# A nanobody against a cyanobacterial glutathione gamma-glutamylcysteinyltransferase

The target is a glutathione gamma-glutamylcysteinyltransferase from Cyanophyceae, possibly just one domain of the enzyme. The binder is a nanobody of 121 residues. All structures and effects described here are computed rather than measured, and real binding may differ.

Target sequence: MIDRYLIARQGLTLSQLAALLQTYPVTVEQYYGSDLGLAEFRQILGISLGKANQYILVNYLRSSIGQETGGHISPLAAYHAEQDQVLILDVARYKYPPIWVSVQALWQAMQTIDPVSGKSRGFLVIHNREPNPKN

Starting nanobody: QVQLVESGGGLVQAGGSLRLSCAASGYTSSVYWFGWFRQAPGKEREGVAAMRGAGDITLYADSVKGRFTISRDKGKNTVYLQMDSLKPEDTATYYCAASSGGYSRTEADHWGQGTQVTVSS

Here is the predicted structure of the unmutated complex.
């Protein structure tokens, strides 16, 4: 479901995708890459990917991680703390298999500017079920 | 609507400490993170500390890391900023902020009116 959804929506800006996702019963946190340092990004990844009801979609420039062509959106599946790597499950699986990339490389790939929005790329953290925990 | 009221600002000597409080009221169940921002005269407003809802993530600007601590009173809608080892460069109006979305160093959905912190040398 999410893979087909994302394939159909490649070309949306980060904020456009967040707005469409909010029509579903989920909570969406939106982070521009330019708003976070590397350590902050690592902290959010490690905590959020460790929770069963949280999902991350990353918007990144493919060439910044050694691939061809422009901006892309993929889910992240796992964080490997000892190697400081994150697993990208590319939605274009026929051409791009799942790959581990360093958190630093992905962070740099999100610093790139999306020419459509004029803002950096970034990521979304998506919470299923309950919109917000009690304070 | 979410309402945020800061208190605890004042004049303090360099090296001293100050604790800011932010009382939140209204539809606070929609708030996903709280933050503290500051703005010195003639400068852009900047995020200095933030926490996600339950406190499982806390974020700090490099300029305050190790000196400032964000916390909250669980069971009350009050967020704190403990400021230790204050420097004249920390002089600014400090704003409490809240958002139903993700963290941003420059933007938030809800803002308090601000409280002045002045650090004398």
């Amino acid at each position: 479901m999410i893979d087909r959804y994302l394939i159909a929506r490649q070309g949306l800006t980060l904020s456009q995708l967040a707005a469409l996702l909010q029509t579903y019963p989920v909570t969406v946190e939106q982070y521009y890459g330019s708003d976070l340092g590397l350590a902050e990004f690592r902290q959010i990844l490690g905590i959020s990917l460790g929770k069963a009801n949280q999902y991350i979609l990353v918007n990144y420039l493919r060439s910044s991680i050694g691939q061809e062509t422009g901006g892309h959106i993929s889910p992240l599946a796992a964080y490997h703390a000892e190697q400081d790597q994150v697993l990208i499950l590319d939605v274009a699986r026929y051409k791009y298999p799942p790959i581990w990339v360093s958190v630093q490389a992905l962070w740099q790939a999100m610093q790139t500017i999306d020419p459509v929005s004029g803002k950096s790329r970034g990521f979304l953290v998506i919470h299923n079920r309950e919109p917000n925990p009690k304070n | 609507q979410v309402q945020l009221v800061e208190s605890g600002g004042g004049l303090v000597q360099a090296g001293g400490s100050l604790r800011l409080s932010c009382a939140a009221s209204g539809y606070t169940s929609s708030v996903y993170w709280f933050g503290w921002f500051r703005q010195a005269p003639g400068k852009e407003r900047e995020g200095v500390a933030a926490m996600r809802g339950a406190g499982d993530i806390t974020l700090y600007a490099d300029s305050v890391k190790g000196r400032f601590t964000i916390s909250r009173d669980k069971g009350k809608n009050t967020v704190y900023l403990q400021m230790d080892s204050l420097k004249p460069e920390d002089t600014a109006t400090y704003y409490c902020a809240a958002s139903s979305g993700g963290y941003s160093r420059t933007e938030a959905d809800h803002w308090g009116q601000g409280t002045q912190v002045t650090v004398s040398s």

Numbering is sequential along each chain and follows no antibody scheme. The site on the target spans a strand from T27 to Y31, the stretch from S34 to G37, and a helical face bearing E40, Q43, I44, I47 and S48. K51, Q54, V125 and H127 complete it.

At the start, the nanobody's CDR1 reaches the strand, CDR2 lies along the helix, and CDR3 meets the target's Y31, D35 and E40. Each round mutates the running best and is judged against it.

## Round 1: Y32K

Consider Y32K, which is predicted to improve binding. In CDR1, the tyrosine hydrogen-bonds to the target's E29 and H127 and rests against them and P133. The lysine gives this up to lie against the target's T27, with no salt bridge to E29.

Meanwhile, in CDR3, G102 gains a backbone hydrogen bond with the target's Q30, and S104 settles against the target's D35. Removing the ring may let the nanobody seat its CDR3 better. Y32K is carried forward.

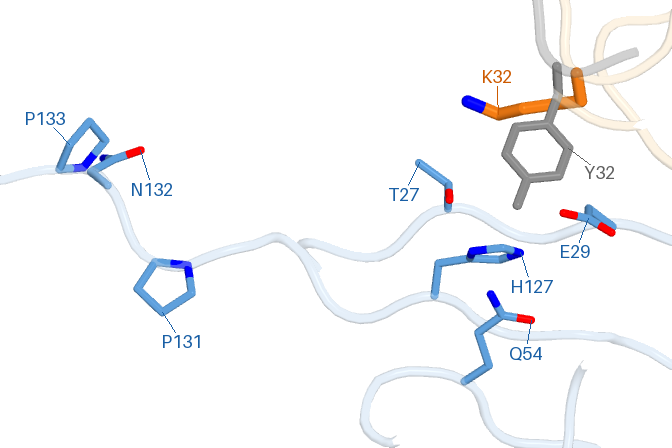
Y32K beside the target's T27, E29, H127 and P133, with the old side chain gray, the new one orange and target residues blue. Only one of the repeated predictions is pictured each time, with dashes for its possible hydrogen bonds; a bond that most other predictions lack is treated as absent in the text.

## Round 2: Y103K

Predicted binding after Y103K deteriorates sharply. This CDR3 tyrosine only brushes the target's Y31, L36 and E40, yet with lysine the nanobody has no reliable placement. Such light contacts explain little, though a broad ring may fill space or support the loop in a way that a flexible, charged chain cannot. Y103 stays.

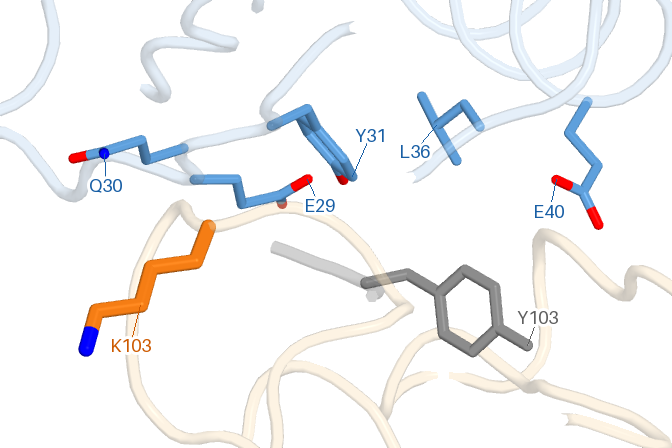
Y103K overlaid on the earlier pose, near the target's Y31, L36 and E40.

## Round 3: S104K

With S104K, the modelled hold on the target loosens greatly. The CDR3 serine sits against the target's D35 and hydrogen-bonds to it, whereas the lysine variant yields no trustworthy complex. Although lysine complements aspartate in charge, it is probably too long for a spot suited to a short hydroxyl group. The mutation is dropped.

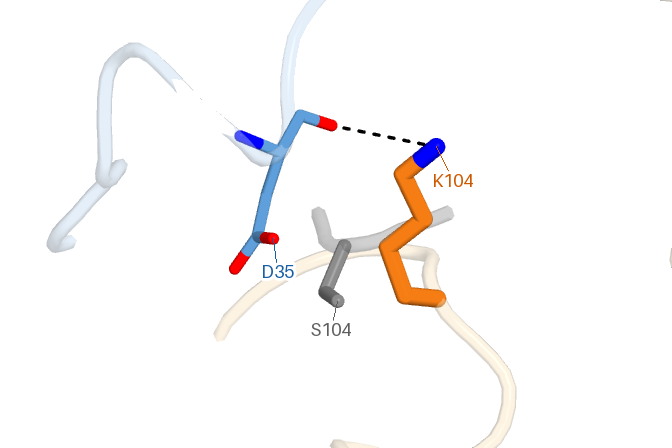
S104K beside the target's D35.

## Round 4: G53R + T106K

When it comes to G53R + T106K, predicted binding gets better. Position 53, in CDR2, makes no lasting target contact as glycine or arginine. In CDR3, T106 grazes the target's D35, and K106 grazes both S34 and D35. The nanobody's K32 also leaves the target's T27.

These contacts do not account for the gain. Added positive charge may suit a site carrying E29, D35 and E40, but neither mutation can be credited alone. Both enter the running best.

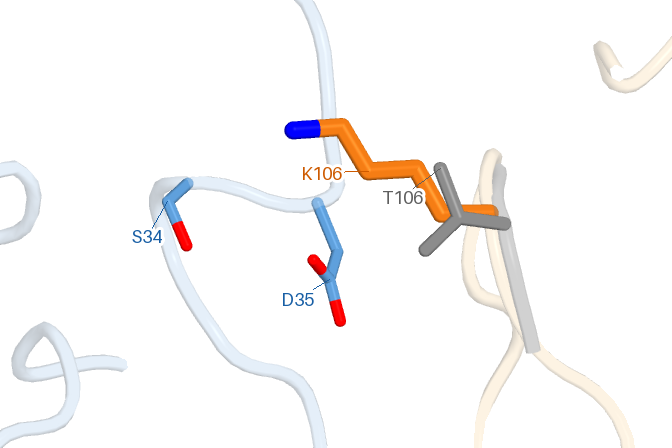
T106K near the target's S34 and D35.

## Round 5: R105K

Checked by computation, R105K looks like an even trade. The CDR3 arginine forms a salt bridge with the target's E40 and lies against D35, L36 and E40. Lysine keeps only the packing on D35 and the backbone hydrogen bond to that residue.

Elsewhere, the nanobody's K32 meets the target's V28, and K106 hydrogen-bonds to the backbone of the target's S34. Either these gains offset the loss or the salt bridge contributes little. R105 is retained.

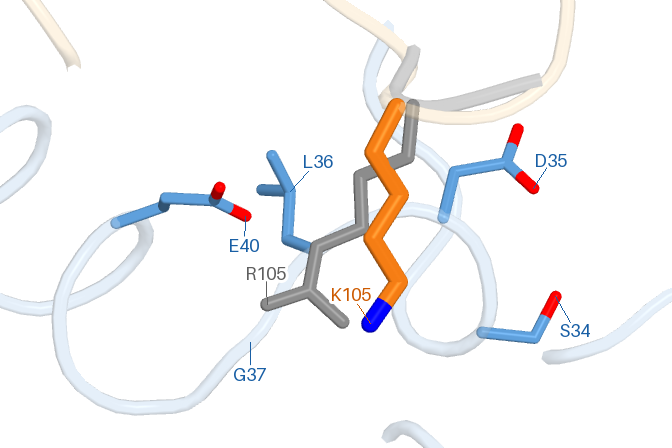
R105K near the target's D35, L36 and E40.

## Round 6: I57H

Consider I57H, which is expected to worsen binding severely. The CDR2 isoleucine nestles against Q43, I44 and I47 on the target's helix. With histidine, no dependable binding mode emerges. A flat, polar ring is probably a poor substitute for a branched hydrocarbon on this largely nonpolar patch, and I57 remains.

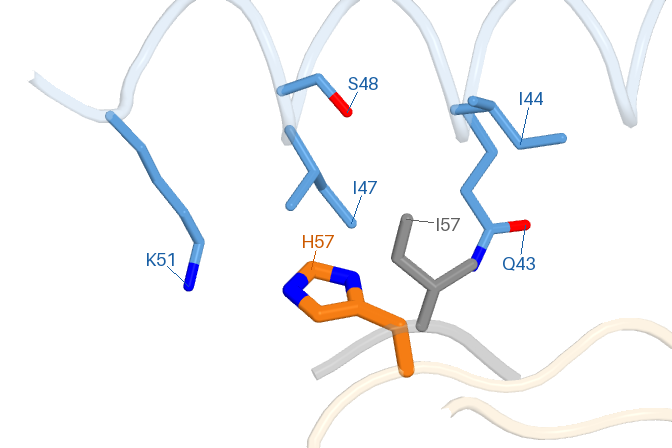
I57H overlaid on the earlier pose, near the target's Q43, I44 and I47.

## Round 7: D56Y

Computed binding after D56Y falls steeply. The CDR2 aspartate lies against the target's K51 and forms a salt bridge with it, while the tyrosine variant cannot be placed with confidence. Tyrosine removes the complementary charge and adds bulk, and either could be responsible. The running best keeps D56.

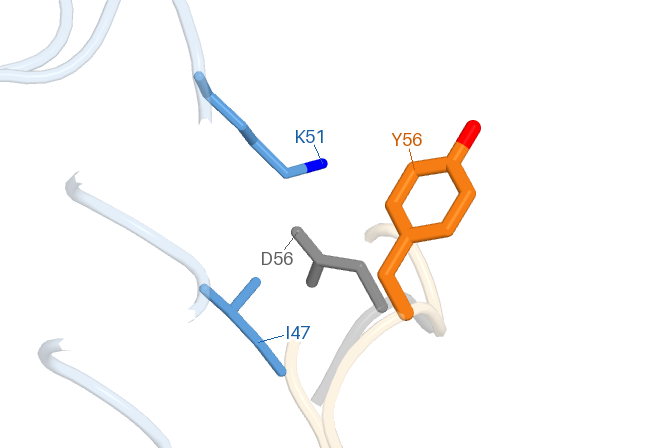
D56Y overlaid on the earlier pose, near the target's I47 and K51.

## Round 8: S99Y

With S99Y, the predicted hold on the target tightens. Neither residue at this CDR3 position touches the target consistently. Around it, the nanobody's K32 comes to rest on the target's V28, and K106 hydrogen-bonds to the backbone of the target's S34. R105 stops packing against the target's E40 but keeps the salt bridge.

The effect appears indirect, perhaps through the ring steadying the loop. The same new contacts arise with R105K for no net benefit, so they may not be the whole explanation. S99Y is carried forward.

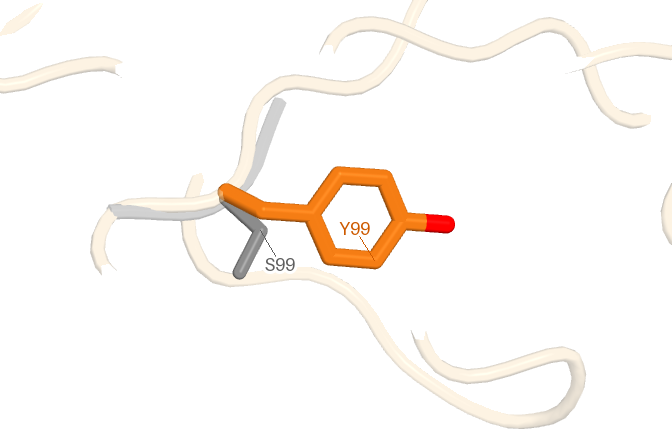
S99Y, with no target residue close enough to be drawn.

## Round 9: G101H + Y103H

As for G101H + Y103H, modelled binding gets worse. In CDR3, G101 skims the target's E29 and Q30, whereas H101 makes a backbone hydrogen bond with Q30. H103 rests on the target's L36 as the tyrosine does, and R105 regains its packing on the target's E40.

The contacts therefore do not explain the decline. A smaller, more polar ring at 103 or the loss of glycine's flexibility at 101 could be the cause. Neither mutation is kept.

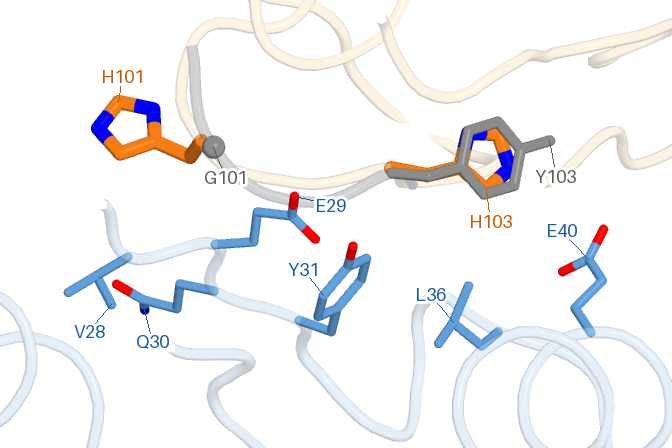
G101H + Y103H near the target's E29, Q30, Y31 and L36.

## Round 10: W33K

Checked by computation, W33K looks like a major downgrade. The CDR1 tryptophan hydrogen-bonds to the target's Y31 and presses against I44, linking the strand and helix of the site. The lysine variant finds no convincing pose. Lysine can donate hydrogen bonds, but it lacks the rigid, nonpolar face that seems to be needed here. W33 stays.

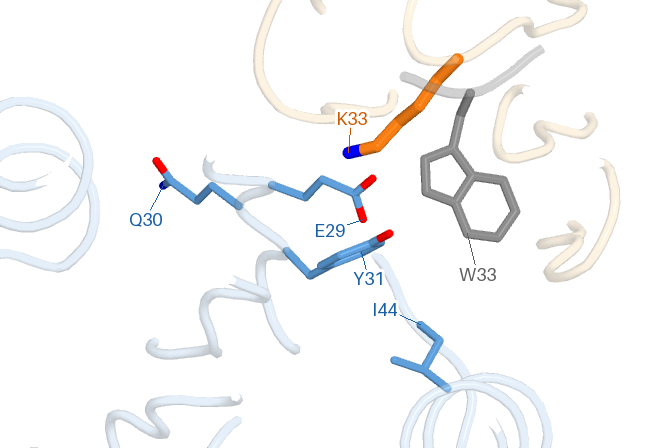
W33K near the target's Y31 and I44.

## Round 11: Y103S

Consider Y103S, which is predicted to weaken binding greatly. The tyrosine now lies on the target's L36, and replacing it with serine leaves the complex without a reliable arrangement. Serine retains a hydroxyl but no ring, which suggests, together with Y103K, that aromatic bulk is what matters. The mutation is discarded.

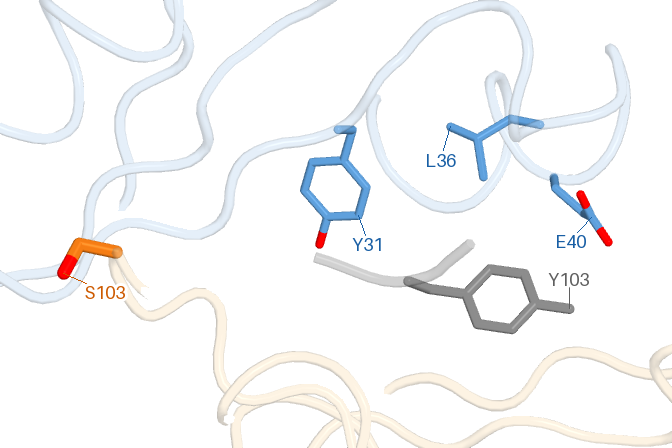
Y103S overlaid on the earlier pose, near the target's Y31, L36 and E40.

## Round 12: G102K + S104Y

Expected binding after G102K + S104Y deteriorates drastically. Beforehand, G102 pairs backbone to backbone with the target's Q30, and S104 hydrogen-bonds to the target's D35. Afterwards, no credible complex is obtained. Both mutations put large side chains where CDR3 runs close to the target, so crowding is plausible, although their shares cannot be separated. Both are left behind.

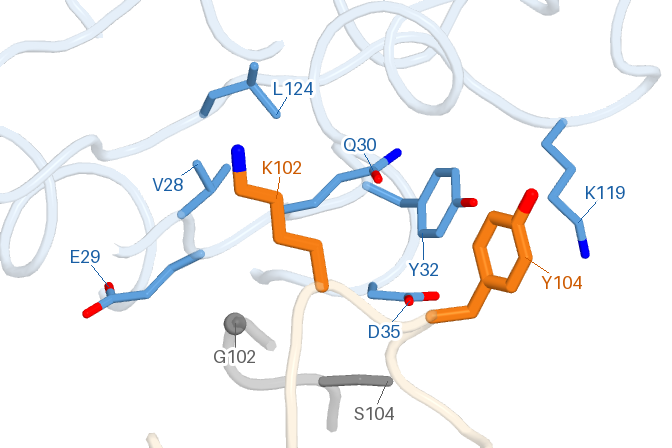
G102K + S104Y overlaid on the earlier pose, near the target's E29, Q30 and D35.

## Round 13: T28I

With T28I, the computed hold on the target is essentially unchanged. This CDR1 position has no persistent target contact as either residue, so the extra nonpolar surface presumably has nothing to bury against. The nanobody's R105 loses its packing on the target's L36 at no evident cost. T28 is retained.

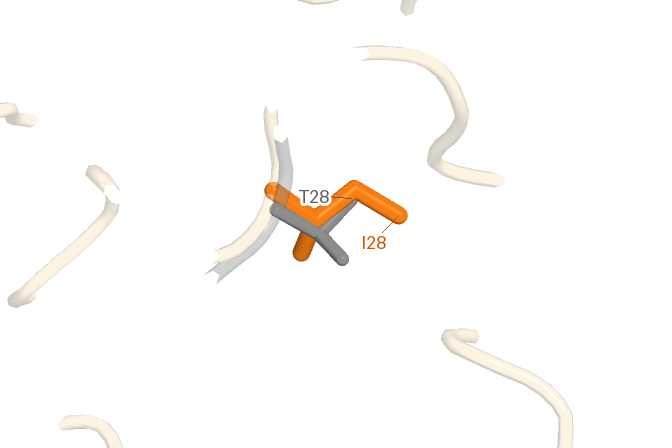
T28I, with no target residue near enough to be shown.

## Round 14: L59R + G101T

When it comes to L59R + G101T, predicted binding gets much worse. In CDR2, L59 lies against the target's E40 and Q43. Arginine stays against E40, adding a salt bridge to it and a hydrogen bond to Q43. T101, like the glycine, only grazes the target's strand. The nanobody's R52 and D56 gain packing on the target's E29 and I47, respectively.

However, G102 loses its backbone bond to the target's Q30, S104 its hydrogen bond to D35, and K32 its contact with V28. The gains in CDR2 apparently cannot pay for a disturbed CDR3. Either mutation could be responsible, and neither is adopted.

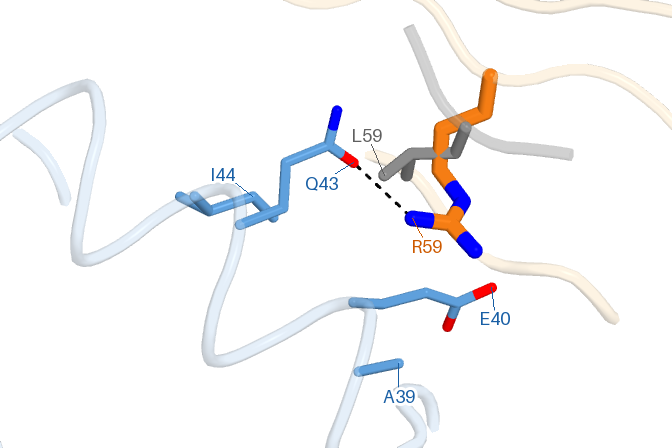
L59R near the target's E40, Q43 and I44.

## Round 15: Y103W

Checked by computation, Y103W looks about even. Tryptophan preserves the contact with the target's L36 and extends to E40, while the neighboring R105 loses its own contact with L36. This fits the inference that position 103 needs a large aromatic ring, with little to gain beyond tyrosine. Y103 stays.

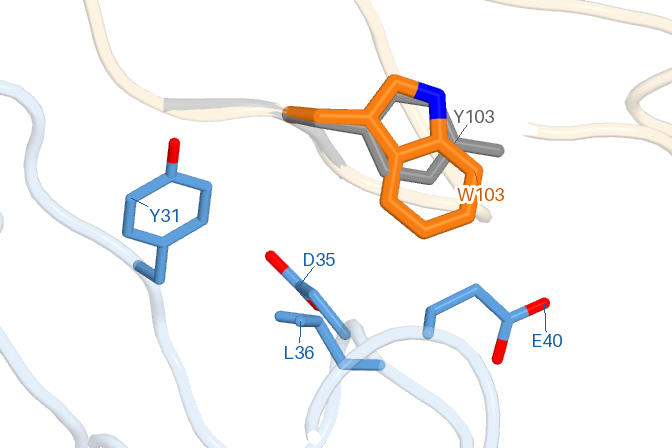
Y103W near the target's Y31, L36 and E40.

## Round 16: T28R + R105Y

Consider T28R + R105Y, which is predicted to leave binding much as it is. Position 28 remains out of steady contact. Y105 keeps the arginine's backbone bond to the target's D35 and its packing on D35 and L36, but loses the salt bridge to E40. The nanobody's Y103 now rests against that glutamate. As with R105K, the backbone bond persists and the salt bridge seems dispensable. The running best is unchanged.

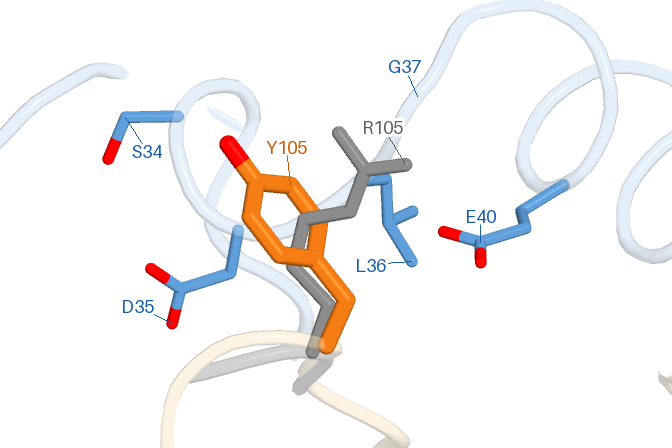
R105Y near the target's D35, L36 and E40.

## The resulting design

The best design overall comes from round 8 and carries Y32K + G53R + S99Y + T106K. It is predicted to bind far better than the starting nanobody, with a confidently modelled interface.

Final nanobody: QVQLVESGGGLVQAGGSLRLSCAASGYTSSVKWFGWFRQAPGKEREGVAAMRRAGDITLYADSVKGRFTISRDKGKNTVYLQMDSLKPEDTATYYCAAYSGGYSRKEADHWGQGTQVTVSS

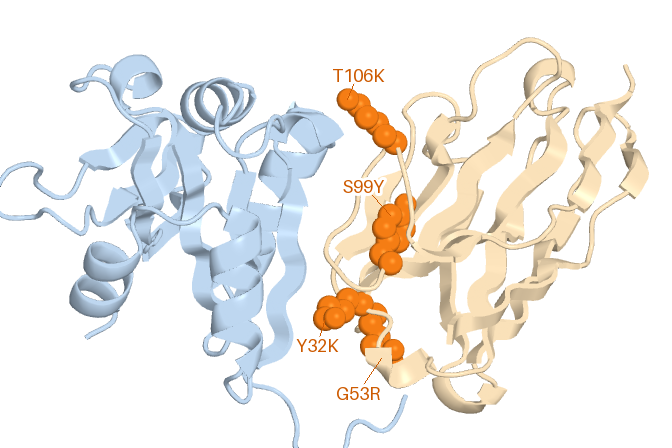
The whole final complex, with the target pale blue, the nanobody pale orange and the side chains that differ from the start as orange spheres.

## What this target wants

Along the target's helix, the predictions favor nonpolar support from the nanobody's W33 on I44 and its I57 on I44 and I47, with an acidic D56 facing the target's K51. The nanobody's R52, which pairs with the target's E29, and T58, which bonds through the backbone to Q43, also contribute contacts but are untested.

In CDR3, they favor close backbone pairing with the target's Q30 and D35, glycines left at 101 and 102, a large aromatic at 103 against the target's L36, and a small serine at 104 for D35. Position 105 is more tolerant, accepting lysine or, alongside T28R, tyrosine. At the margins, they favor lysine over tyrosine at 32, tyrosine at 99, and R53 together with K106.

The changes to avoid, by these predictions, are polar replacements for W33 or I57, loss of the acid at 56 or the ring at 103, and bulk at 104. A new salt bridge is also a poor bargain if CDR3 loses its hydrogen bonds along the way.